The starting design is a nanobody directed at a peroxiredoxin from Pyrobaculum. It lies across two helical stretches of the target and an adjoining loop, with CDR3 doing most of the touching.

Target: MAKVAVVVVSDDEKFDLALMFAYRSYINKRFSDLKVLFFGPSQRRLAKLEGENLKILSELVQAGVVDSACVRYAENWGLSEEITKRGVRLASFGERLAALLNDGYYTITF

Starting nanobody: EVQLQASGGGFVQPGGSLRLSCAASGSRNIYGAIGWFRQAPGKEREFVSAILEGDKTKSYYADSVKGRFTISRDNSKNTVYLQMNSLRAEDTATYYCAPYFYDISPSKYSYWGQGTQVTVSS

Residues are numbered sequentially along each chain, not by an antibody scheme. The structures, and the consequences of every replacement, are computed predictions rather than measurements.

In CDR3, F101 rests against the target's S58, V61, Q62 and G87. Y102 packs against target K85 and R86 and forms a backbone-to-backbone hydrogen bond with K85. I104 covers target L54, K55 and S58, while S110 and Y111 meet target Q62. In CDR2, L52 lies on target E81 and K85, and K58 on E81. In CDR1, Y31 leans on target R89. This design is the first incumbent, the best so far, against which a step is judged.

With Y100W and P106V, the nanobody likely ranks far below the incumbent. Y100 only grazes target K85 and G87, P106 has no lasting contact, and the variant cannot be placed reliably. Either replacement might disturb the shape of CDR3, but the contacts do not say which.

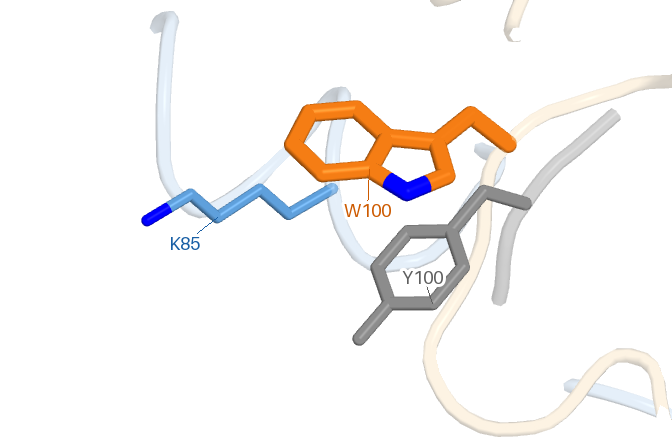
Y100W beside target K85, with the old side chain in gray, the new in orange and the target in blue. In every panel, a dashed line is a polar contact in that particular model; the description keeps to bonds found in a majority of the models.

F101S is likely a major setback. The phenyl ring spans target S58, V61, Q62 and G87, and with serine no dependable complex emerges. So small a side chain presumably leaves that surface uncovered.

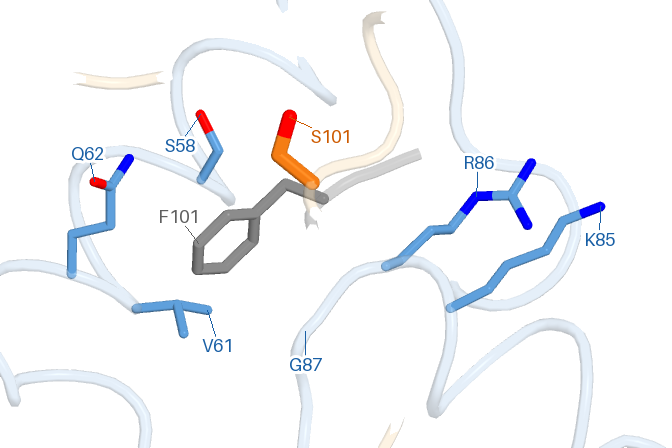
F101S laid onto the earlier pose, with target S58, V61, Q62 and G87.

If we introduce Y100S, we expect much looser binding. The model finds no convincing arrangement, although the tyrosine hardly reaches the target. Its ring may instead support the nanobody's own loop.

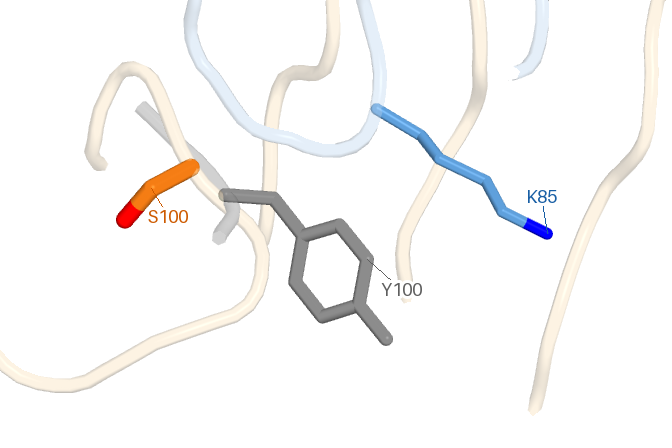
Y100S laid onto the earlier pose, near target K85.

The predicted outcome for L52H, measured against the incumbent, is a large loss. Leucine lies against target E81 and K85, whose charged tips sit on hydrocarbon stems. A rigid, polar imidazole may fit those stems poorly, though the variant's placement is too uncertain to tell.

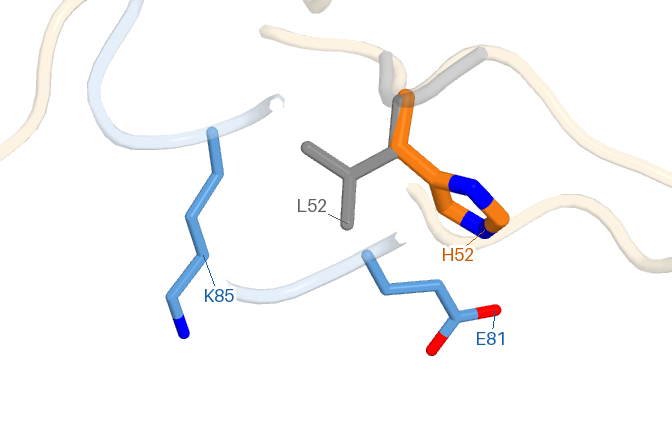
L52H laid onto the earlier pose, with target E81 and K85.

As long as I104L and S110T are both included, the nanobody is expected to underperform the incumbent badly. I104 fits against target L54, K55 and S58, and the backbone of S110 hydrogen-bonds to target Q62. Both replacements are conservative, yet no trustworthy pose remains, and this step cannot separate them.

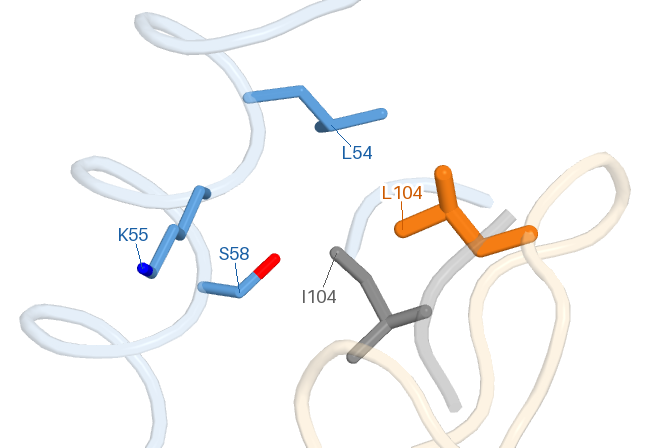
I104L with target L54, K55 and S58.

With Y102R and Y111L, the design likely falls far below the incumbent. The binder gives up rings that lie on target K85 and R86 and on Q62, and its position becomes uncertain. Arginine beside two basic residues could be repelled, but the leucine may share the blame.

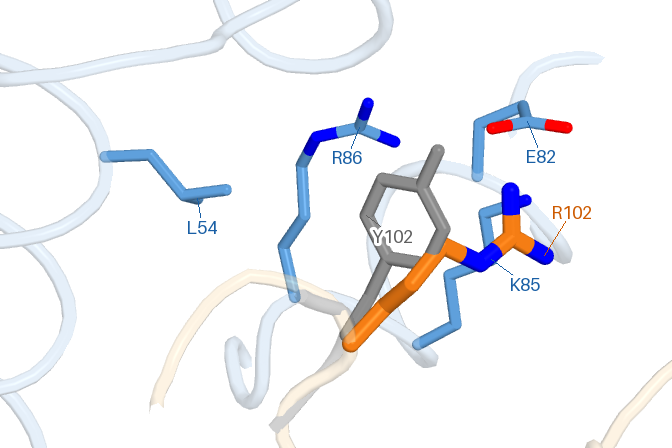
Y102R laid onto the earlier pose, with target L54, E82, K85 and R86.

R28A is likely a large improvement. Neither arginine nor alanine at this CDR1 position keeps contact with the target, so the effect appears indirect. Binder Y31 now packs on target V61, G32 forms a backbone-to-backbone hydrogen bond with target G87, and L52 extends to target T84, while I104 lets go of target S58. Removing the long, charged side chain may let CDR1 settle closer. R28A is carried forward in the new incumbent.

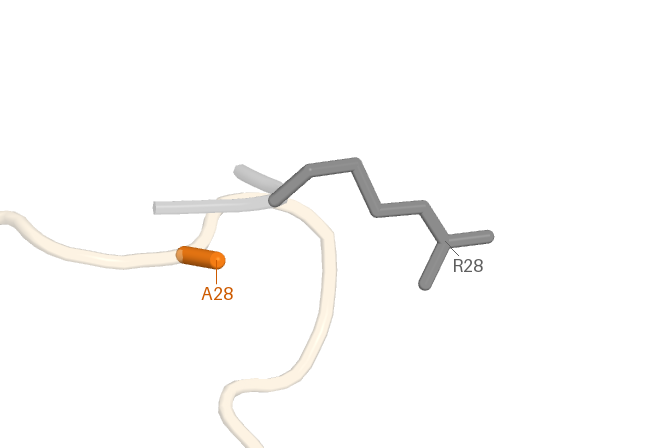
R28A, with the old binder laid onto the new pose and no target residue near enough to draw.

If we introduce K108S and S110T, the prediction is tighter binding. K108 has no persistent partner, whereas serine brushes target K55, so a positive charge leaves the vicinity of another. T110 keeps the backbone hydrogen bond to target Q62, adds a side-chain bond to it, and packs against target E59. Either replacement could supply the gain, and both join the incumbent. S110T is evidently acceptable here, which casts suspicion on its earlier partner, I104L.

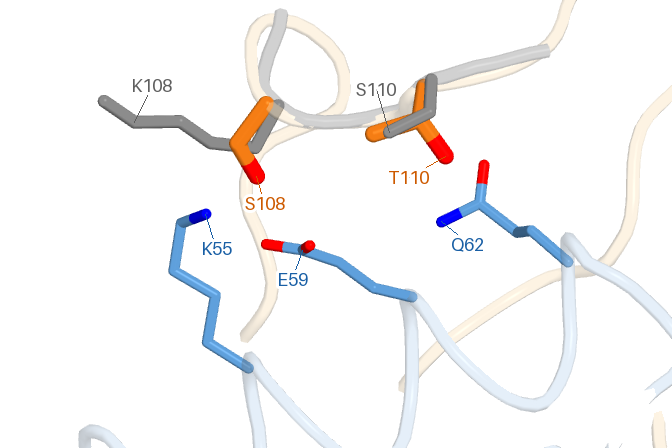
S110T and K108S with target K55, E59 and Q62.

For A33I, the computed outcome relative to the incumbent is a heavy loss. Alanine just touches target T84 and G87, and isoleucine yields no credible complex. There is probably too little room for a branched side chain next to the backbone bond made by binder G32.

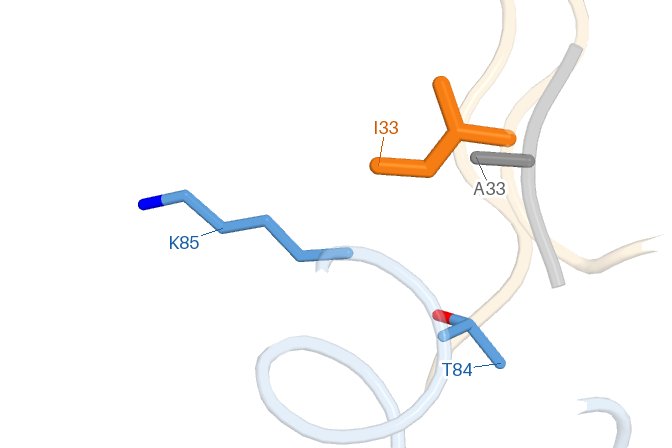
A33I with target T84 and K85.

As long as it carries Y31D and I104G, the binder is predicted to trail the incumbent by far. The pair strips away the ring on target V61 and the hydrocarbon on target L54 and K55, leaving no settled pose. Either loss of nonpolar surface could be responsible.

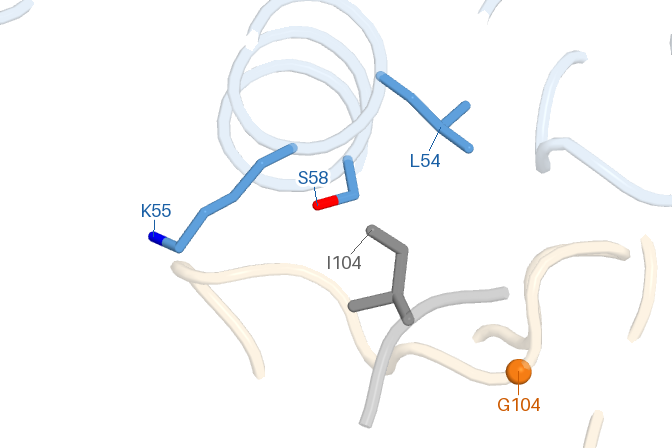
I104G laid onto the earlier pose, with target L54, K55 and S58.

With F101T, the nanobody likely ranks well beneath the incumbent, and its docking is unresolved. Threonine offers a methyl group more than serine, but apparently still cannot bridge from target V61 to G87 as phenylalanine does.

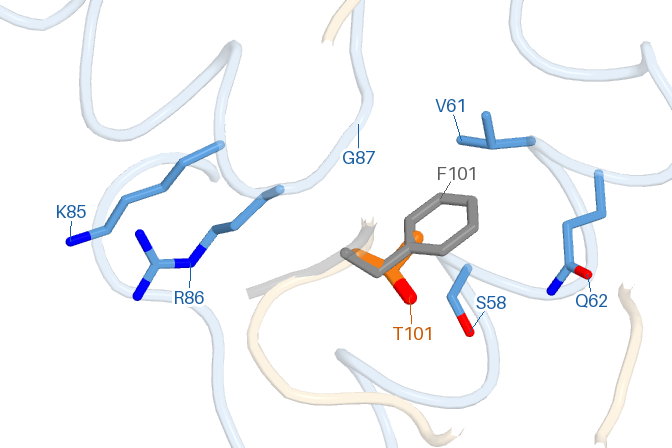
F101T laid onto the earlier pose, with target S58, V61, Q62 and G87.

F101E is likely a severe setback. Glutamate has more reach, yet again gives no reliable complex. It lacks a broad face, and a carboxylate would probably be costly to bury against target V61.

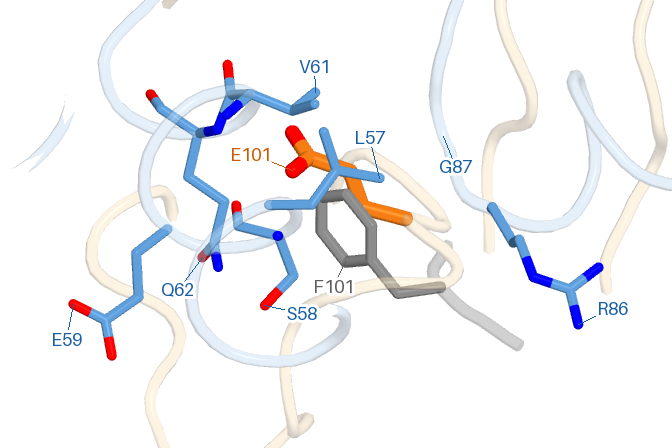
F101E laid onto the earlier pose, with target S58, E59, V61, Q62 and R86.

If we introduce Y31E and I104L, modelled binding becomes far weaker. A charge replaces the ring on target V61, the branch point moves in the side chain facing target L54 and K55, and the pose is lost. Both are plausible causes, and neither is tested alone.

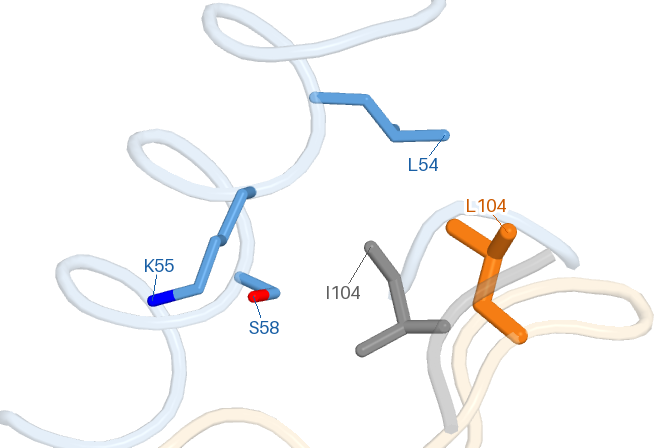
I104L laid onto the earlier pose, with target L54, K55 and S58.

Set against the incumbent, the predicted outcome for I104M is a large loss. Methionine packs on target S58 but abandons L54 and K55. Being hydrophobic is evidently not enough, and isoleucine's compact shape, branched close to the backbone, seems to matter.

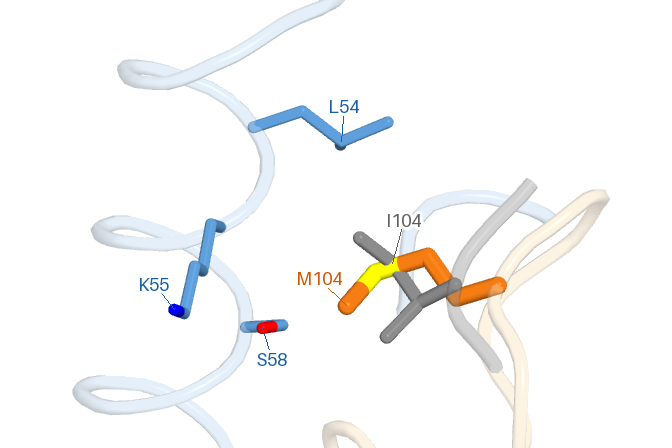
I104M with target L54, K55 and S58.

With Y31L and G32T included, the binder is expected to lag far behind the incumbent, and no clear placement survives. Leucine may cover target V61 less well than tyrosine. Alternatively, threonine may crowd the spot where glycine brings the backbone up to target G87.

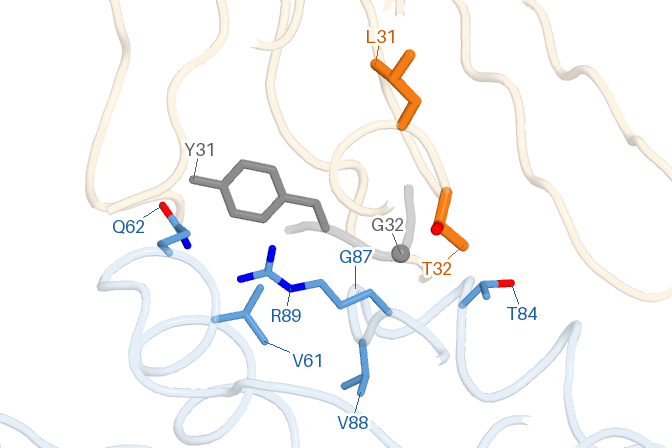
G32T and Y31L with target V61, T84, G87 and R89.

With L52Y and Y111P, the design likely ranks far under the incumbent. Y52 keeps leucine's contacts with target E81, T84 and K85. Proline, however, loses everything Y111 provides: a hydrogen bond to target Y26, a backbone bond to Q62, and packing on Q62 and A63. That points to the proline, without clearing L52Y.

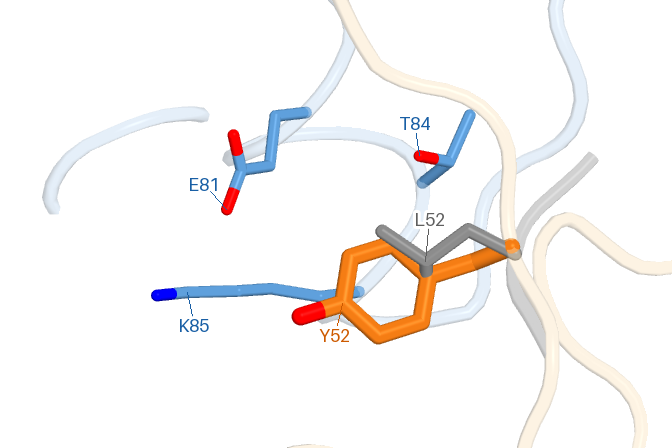
L52Y with target E81, T84 and K85.

E53W together with F101H is likely a wash. E53 packs on target R89 and hydrogen-bonds to the backbone of target L90, while tryptophan merely skims T84. H101 retains target S58, V61 and Q62, trading contact with G87 for a hydrogen bond to the backbone of R86, and binder P99 gains contact with Q62. A flat ring thus seems able to serve at 101 where serine, threonine and glutamate do not, though the two replacements could be offsetting each other. The incumbent stands.

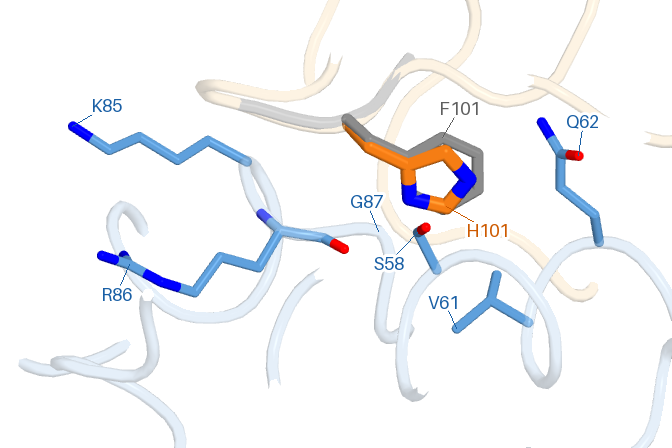
F101H with target S58, V61, Q62 and R86.

The best design carries R28A, K108S and S110T. It is predicted to bind far better than the start, through a confidently modelled interface.

Final nanobody: EVQLQASGGGFVQPGGSLRLSCAASGSANIYGAIGWFRQAPGKEREFVSAILEGDKTKSYYADSVKGRFTISRDNSKNTVYLQMNSLRAEDTATYYCAPYFYDISPSSYTYWGQGTQVTVSS

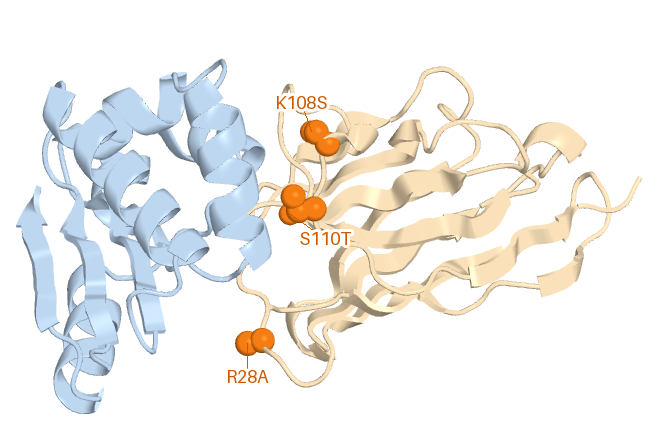
The final complex, with the target pale blue, the binder pale orange and the changed side chains as orange spheres.

For this target, the predictions favor a flat ring at binder position 101 over target S58, V61 and Q62, and isoleucine at 104 against target L54 and K55. They favor keeping tyrosines at 31, 102 and 111, although these are only changed in pairs, and at 100 despite its slight contact. Small residues at 32 and 33 suit the close approach to target G87, and leucine at 52 suits the stems of target E81 and K85. Polar partners complete the interface: binder T110 and Y111 bond to target Q62, E53 to the backbone of target L90, and K58 and framework Y60 to target E81, the lysine through a salt bridge.

The computed gains come with shortening basic side chains that make no steady contact, at 28 and, alongside threonine at 110, at 108. What the predictions discourage is a small or acidic residue at 101, bulk at 33, histidine at 52, probably proline at 111, and the assumption that any hydrophobic residue will do at 104.